Biochemist: The target is the antibiotic biosynthesis monooxygenase from Luteitalea pratensis: MSEASVEVRVEWSVLPPQVDAVGGVLHALLSATRGEPGCRTCTLATDMGTLVTLRLREVWDSEDALRQHLRSPRFEALASLLESAITQPRVEFVLPTGTRGFEYARGVRDAIEGTR

The starting nanobody, numbered sequentially along its chain, is: QVQLVESGGGSVQAGGSLRLSCAASGKTSSIKLMGWFRQAPGKEREGVAALDTRQDITYYADSVKGRFTVSLDNAKNTVYLQMNSLKPEDTALYYCAAALRRTFRALEPSKYDYWGQGTQVTVSA

Backbone model:
């Protein structure tokens, strides 16, 4: 039977003057991510207010596909982009076993680096 | 040349729902963004929601976050605005607009090239 799909949810806010620069980088990043094996959807919703709040949602065919993405330069670029956030970013991985925070991605990436 | 025709406006009580439609015709293949704007009496026109025609990027005013959803039916060249949990402050004339160039500043009226005539939404307390 098919594996259950998994989700990534990322929310962060930036100042309005940053929106053109952040938007340009993010648009390219979304395009590249949508081309990855197992990416079912990659969508962005932008709330335009006193702050600009960005809500990224990704759906992956399987946890294995998500794990490959988490080790990719595209996820690294997203993580770097989140450093522009005014407030603590919210990062959630919705897995069959429950919802995990950013530590999940760290663990996946650390395993590649040969953690004992 | 692009023509836009809005429909679906009306009167509802607070907490109610409405769905606006905007049918695009003419050279619709040149459209990159479609957006919804509104103008209440005595106020400036403001962006409400917009989408890229590929439906991968949506834009929302913070005031409608979580309540309104913009979507596109490519087969009918029609964009929709689903409005839930309506409040009296949502009362306005709602306009559909289309832009020939993409921008992340998709809620700025100056970025849009074509406009519909507007459809009235009235939300009573």
């Amino acid at each position: 039977m098919s594996e259950a799909s998994v989700e990534v949810r990322v929310e962060w806010s930036v100042l309005p003057p940053q929106v053109d620069a952040v938007g340009g980088v993010l648009h390219a990043l979304l395009s590249a991510t949508r081309g990855e094996p197992g990416c079912r959807t990659c969508t962005l919703a932008t709330d335009m207010g006193t702050l600009v709040t960005l809500r990224l949602r990704e759906v992956w065919d399987s946890e294995d596909a998500l794990r490959q993405h988490l080790r990719s330069p595209r996820f690294e670029a997203l993580a770097s982009l989140l450093e522009s956030a005014i407030t603590q970013p919210r990062v959630e991985f919705v897995l069959p076993t429950g919802t995990r925070g950013f530590e999940y991605a760290r663990g996946v990436r650390d395993a590649i680096e040969g953690t004992r | 040349q692009v023509q836009l025709v809005e429909s679906g406006g009306g009167s509802v009580q607070a907490g109610g729902s409405l769905r606006l439609s905007c049918a695009a015709s003419g050279k619709t293949s040149s459209i990159k963004l479609m957006g919804w704007f509104r103008q209440a009496p005595g106020k400036e026109r403001e962006g409400v929601a917009a989408l890229d025609t590929r439906q991968d990027i949506t834009y929302y005013a913070d005031s409608v976050k979580g309540r309104f959803t913009v979507s596109l039916d490519n087969a009918k060249n029609t964009v929709y605005l689903q409005m839930n949990s309506l409040k009296p402050e949502d009362t306005a004339l709602y306009y559909c607009a289309a832009a020939l160039r993409r921008t992340f500043r998709a809620l700025e009226p100056s970025k849009y090239d074509y406009w519909g005539q507007g459809t009235q939404v009235t939300v009573s307390a």

Every structure and outcome we discuss is computed, and none is measured.

Biochemist: Which way do D56E and Y59I together move binding?

Structural biologist: Sharply downward, the prediction says. In the binder's CDR2, Asp56 makes a backbone hydrogen bond with target Leu44, and Tyr59 rests against target Thr46. The variant has no reliable pose, and either edit could be responsible.

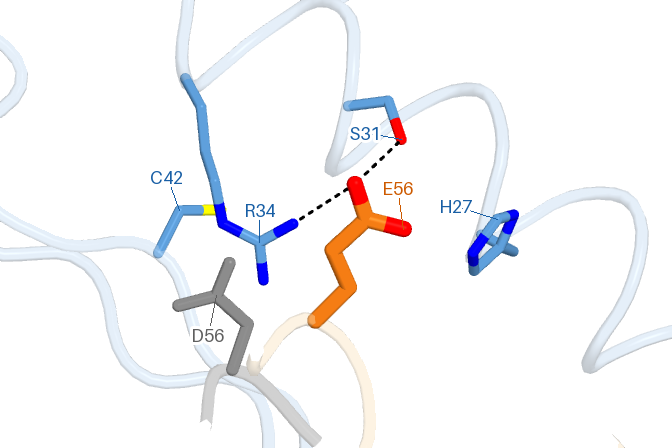
D56E near target His27, Arg34 and Cys42, with the old side chain gray, the new one orange and target residues blue. Only one of the repeated predictions is pictured each time, with dashes for its possible hydrogen bonds; the text follows the consensus of the predictions, so the two can differ.

Biochemist: Would Y59Q with F104W bind better or worse than the starting design?

Structural biologist: Much worse, as modelled, with no convincing placement. The binder's Phe104, in CDR3, sits against target Val19, Gly23, Leu44 and Leu54. Tryptophan may crowd that nonpolar patch, but the ring at 59 is lost too.

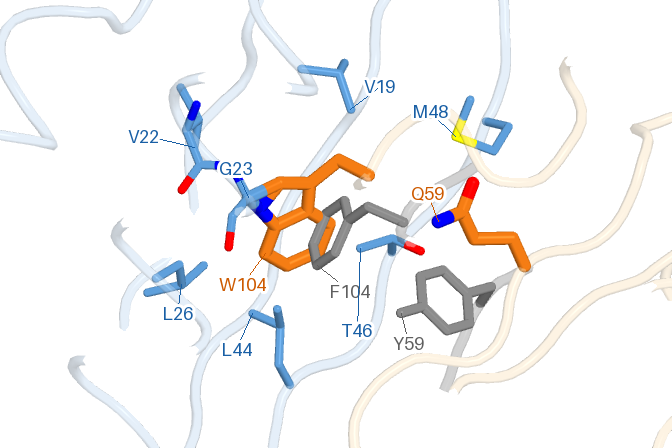
F104W and Y59Q with target Val19, Gly23, Leu44 and Thr46.

Biochemist: What does D56V do to the interaction?

Structural biologist: It loosens it greatly in the prediction, leaving no dependable pose. Valine removes a negative charge and branches beside the backbone that bonds to target Leu44. Either could matter.

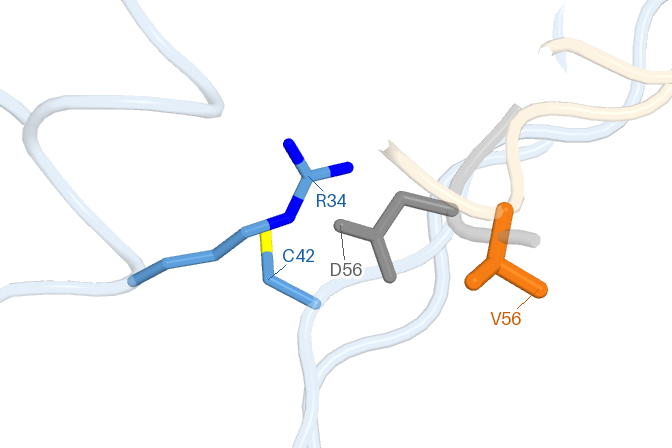
D56V laid onto the earlier pose, near target Arg34 and Cys42.

Biochemist: In what direction do I57V and R105L take binding?

Structural biologist: Far downward, by the computation, and the pose becomes uncertain. The binder's Ile57 contacts target His27, Leu30 and Leu44, while its Arg105 touches target Val19 and forms a salt bridge with Asp20. Valine offers less surface and leucine no charge, so both are suspects.

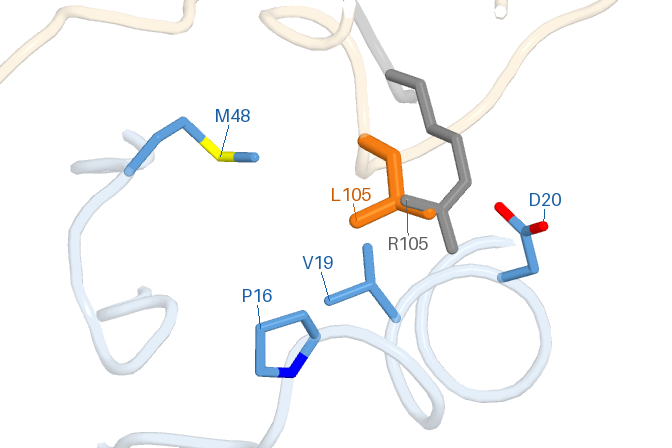
R105L near target Pro16, Val19 and Asp20.

Biochemist: Is R54G with F104I better or worse?

Structural biologist: It is predicted to be much worse, without a settled pose. The binder's Arg54 only grazes target Ser31 and Arg34, so losing the well-packed ring at 104 seems the likelier cause, though glycine could also slacken CDR2.

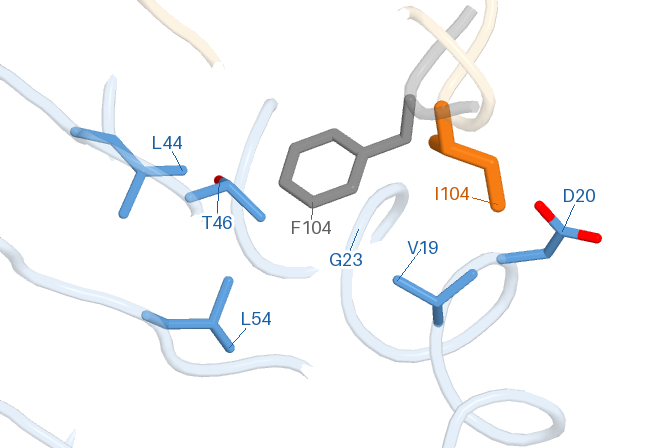
F104I laid onto the earlier pose, among target Val19, Gly23, Leu44 and Leu54.

Biochemist: What does R105I alone do?

Structural biologist: It greatly weakens the modelled interaction, and no trustworthy pose remains. Isoleucine could in principle touch target Val19 but cannot pair with Asp20, which suggests that arginine's charge and reach matter.

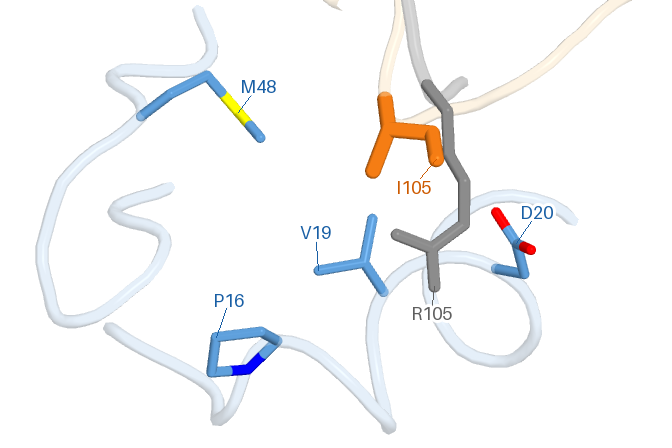
R105I near target Pro16, Val19 and Asp20.

Biochemist: Where do D56E and T103D move binding?

Structural biologist: Upward in the prediction, making this the best design so far. The longer Glu56 keeps the backbone bond to target Leu44 and reaches target Arg34 for a salt bridge. The binder's Phe104 also gains contact with target Thr46. In CDR3, Thr103 had no consistent contact, and Asp103 lies near target Asp20, a like charge that explains no gain. The salt bridge is a plausible cause, but D56E fared badly alongside Y59I, and neither edit is isolated.

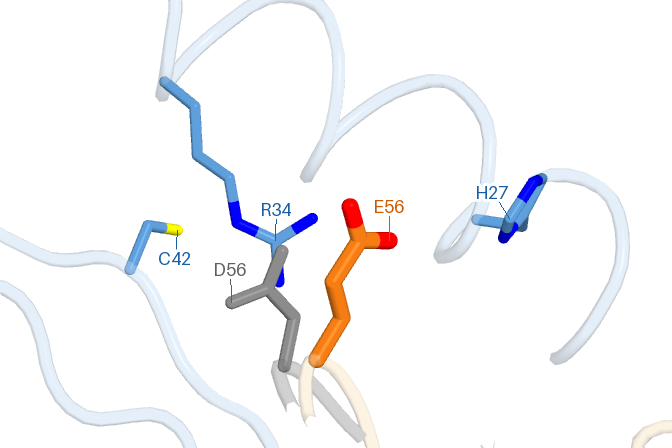
D56E near target His27, Arg34 and Cys42.

Biochemist: Would adding E56L and L107E bind better or worse than that?

Structural biologist: Far worse, the model says, with no credible pose. Leucine cannot form the salt bridge to target Arg34, and glutamate puts a charge where the binder's Leu107, in CDR3, lay against nonpolar target Met48. Both could hurt.

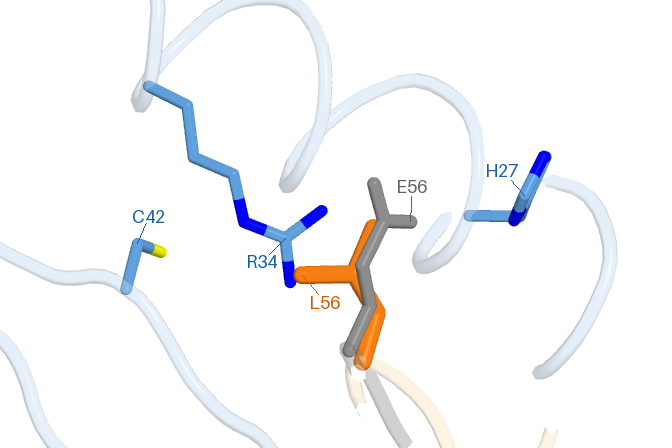
E56L laid onto the earlier pose, near target His27, Arg34 and Cys42.

Biochemist: What does E56H do by itself?

Structural biologist: It loosens the predicted interaction greatly, and the binder has no clear placement. Histidine is bulkier and lacks the negative charge, so it probably suits the neighborhood of target Arg34 poorly.

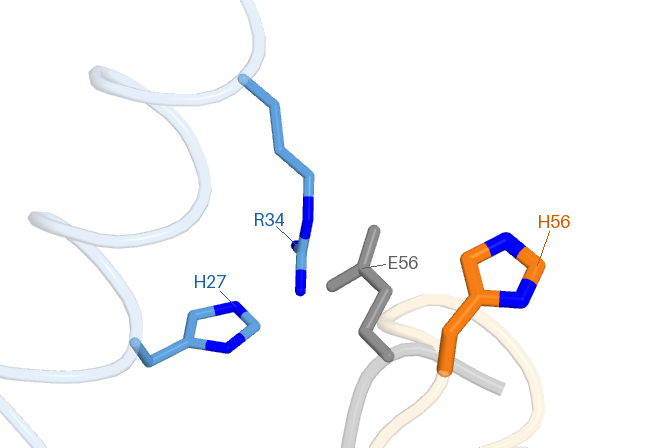
E56H laid onto the earlier pose, near target His27 and Arg34.

Biochemist: Which way does R105T shift binding?

Structural biologist: Steeply downward, as computed, with the pose in doubt. The binder's Arg105 was touching target Val19 and pairing with Asp20. Threonine is polar but short and uncharged, so polarity alone seems insufficient.

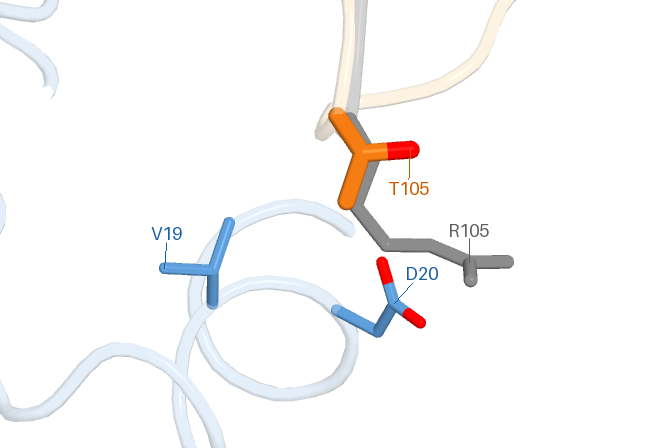
R105T near target Val19 and Asp20.

Biochemist: Is I57F with Y59H better or worse than the best design so far?

Structural biologist: Better, as predicted, so both edits carry forward. Ile57 was touching target Leu30 and Leu44, and Phe57 reaches His27 as well. His59 hydrogen-bonds to target Thr46, where tyrosine simply packed. The gain comes despite the binder's Lys65 losing its salt bridge to target Asp47, and this comparison cannot divide the credit.

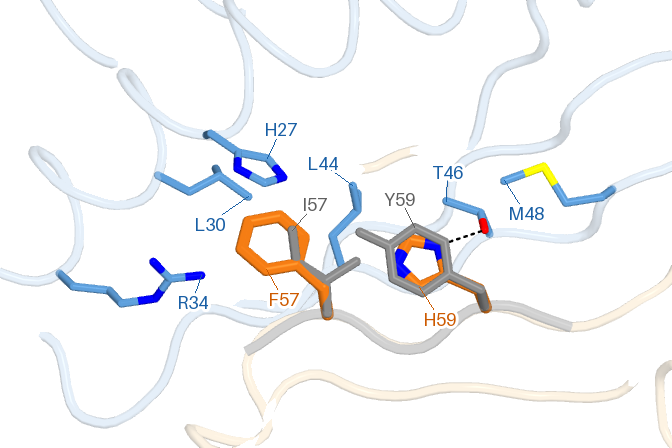
I57F and Y59H with target His27, Leu30, Leu44 and Thr46.

Biochemist: What do F104L and R105T do to the interaction?

Structural biologist: They weaken it severely in the model, leaving no reliable pose. Leucine replaces a ring touching target Val19, Gly23, Leu44, Thr46 and Leu54, and threonine gives up the Asp20 salt bridge. R105T was already damaging alone, so we learn little about leucine.

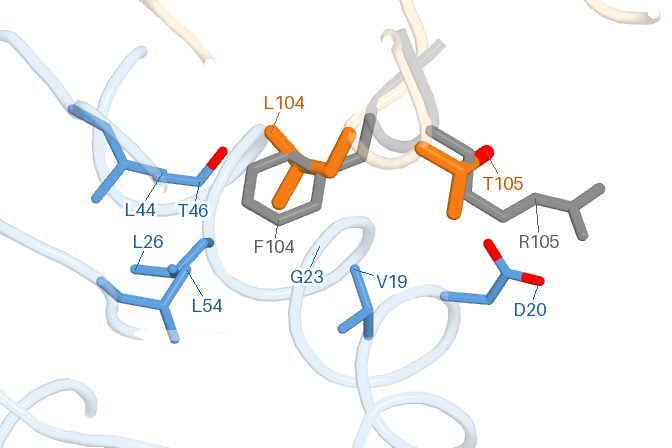
F104L and R105T with target Val19, Asp20, Gly23 and Leu44.

Biochemist: In what direction do H59A and F104A move binding?

Structural biologist: Far downward in the prediction, with no convincing pose. Alanine at 59 cannot make the side-chain hydrogen bond to target Thr46, and at 104 it would leave the nonpolar patch largely uncovered. Their separate costs are unknown.

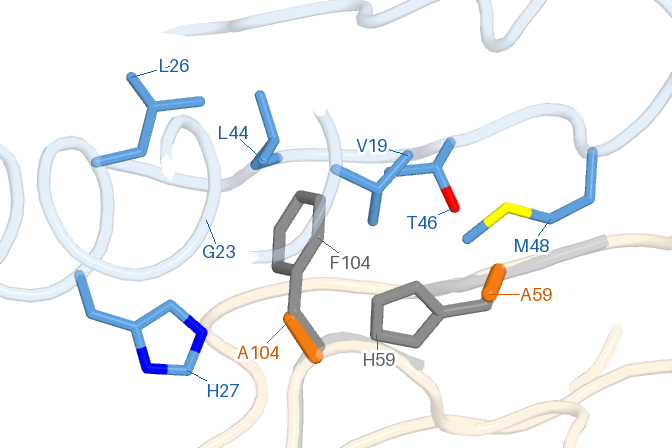
F104A and H59A laid onto the earlier pose, with target Val19, Gly23, Leu44 and Thr46.

Biochemist: Would F104Y with L107N bind better or worse?

Structural biologist: Much worse, by the computation, and its placement is uncertain. Tyrosine brings a hydroxyl to the patch around target Val19 and Leu44, and asparagine replaces the leucine against target Met48. Either may be too polar.

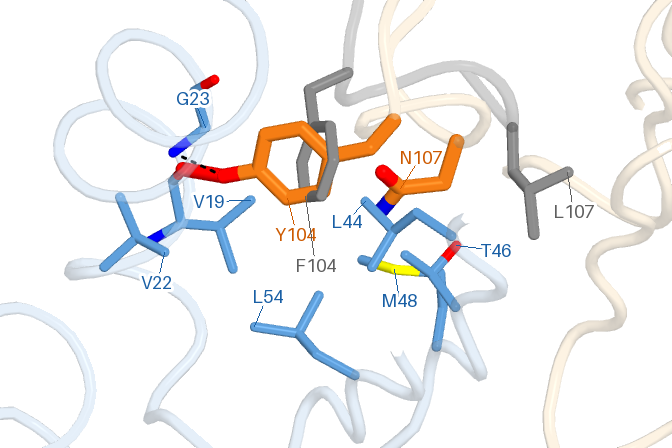
F104Y and L107N with target Val19, Leu44, Met48 and Leu54.

Biochemist: What does E56H do now that Phe57 and His59 are present?

Structural biologist: It loosens the modelled interaction greatly. There is a pose this time, but His56 only brushes target Arg34, whereas Glu56 had both the salt bridge and the backbone bond to target Leu44.

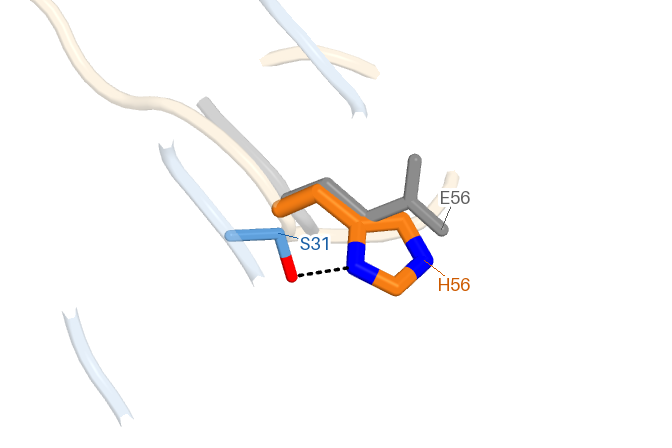
E56H near target Ser31, with the old binder laid onto the new pose.

Biochemist: Which way does F57I, restoring the original residue, move binding?

Structural biologist: Upward, the prediction says, and this becomes the best design so far. Ile57 keeps target Leu30 and Leu44 and gives up the ring's contact with His27, so the contacts don't explain the gain. With 57 restored, only Y59H separates this from the D56E and T103D variant, which points to His59 as the useful edit of that pair.

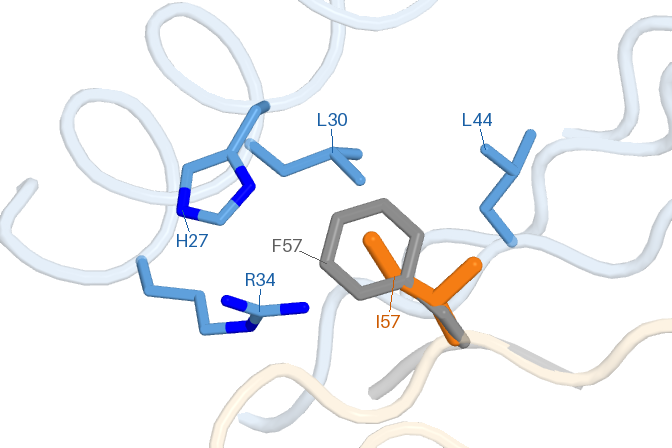
F57I near target His27, Leu30, Arg34 and Leu44.

Biochemist: Is E56H better or worse in this background?

Structural biologist: Far worse, as modelled, with no dependable pose. Here Glu56 lies against target Thr43 and keeps its backbone bond to Leu44, without the Arg34 salt bridge. That bridge therefore cannot be the whole explanation; histidine may also disturb the local backbone fit.

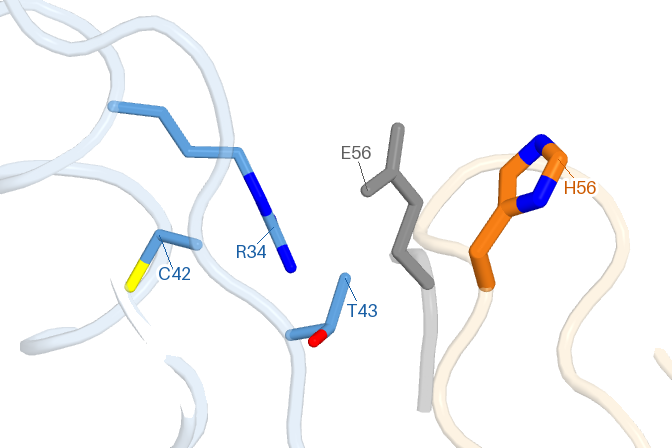
E56H laid onto the earlier pose, near target Arg34, Cys42 and Thr43.

Biochemist: Which design is best overall?

Structural biologist: The one carrying D56E, Y59H and T103D, which has a confidently modelled interface and is predicted to bind far better than the start. Its sequence is: QVQLVESGGGSVQAGGSLRLSCAASGKTSSIKLMGWFRQAPGKEREGVAALDTRQEITHYADSVKGRFTVSLDNAKNTVYLQMNSLKPEDTALYYCAAALRRDFRALEPSKYDYWGQGTQVTVSA

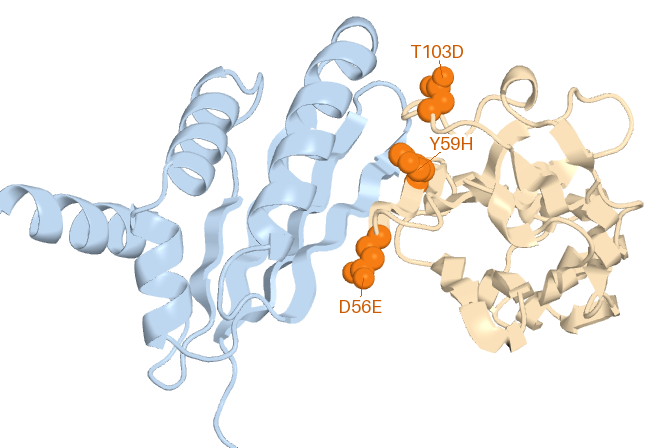
The final complex, with the target pale blue, the binder pale orange and side chains that differ from the start as orange spheres.

Biochemist: What does this target want from a binder?

Structural biologist: The predictions favor a binder strand running alongside the target's, with binder residues 56, 58, 60 and 62 making backbone hydrogen bonds to target Leu44, Thr46 and Met48. Along it they favor an acidic residue at 56, isoleucine over phenylalanine at 57 against target Leu30 and Leu44, and histidine at 59 to bond with Thr46. The binder's Gln55 adds hydrogen bonds to target Arg34.

In CDR3 they favor arginine at 105, pairing with target Asp20 and bonding to the Pro16 backbone. Phe104 on the nonpolar patch and Leu107 against target Met48 look worth keeping, although neither is ever changed alone. Asp103 is carried along without a demonstrated benefit of its own. The predictions argue most clearly against valine or histidine at 56, and against shorter, uncharged side chains at 105.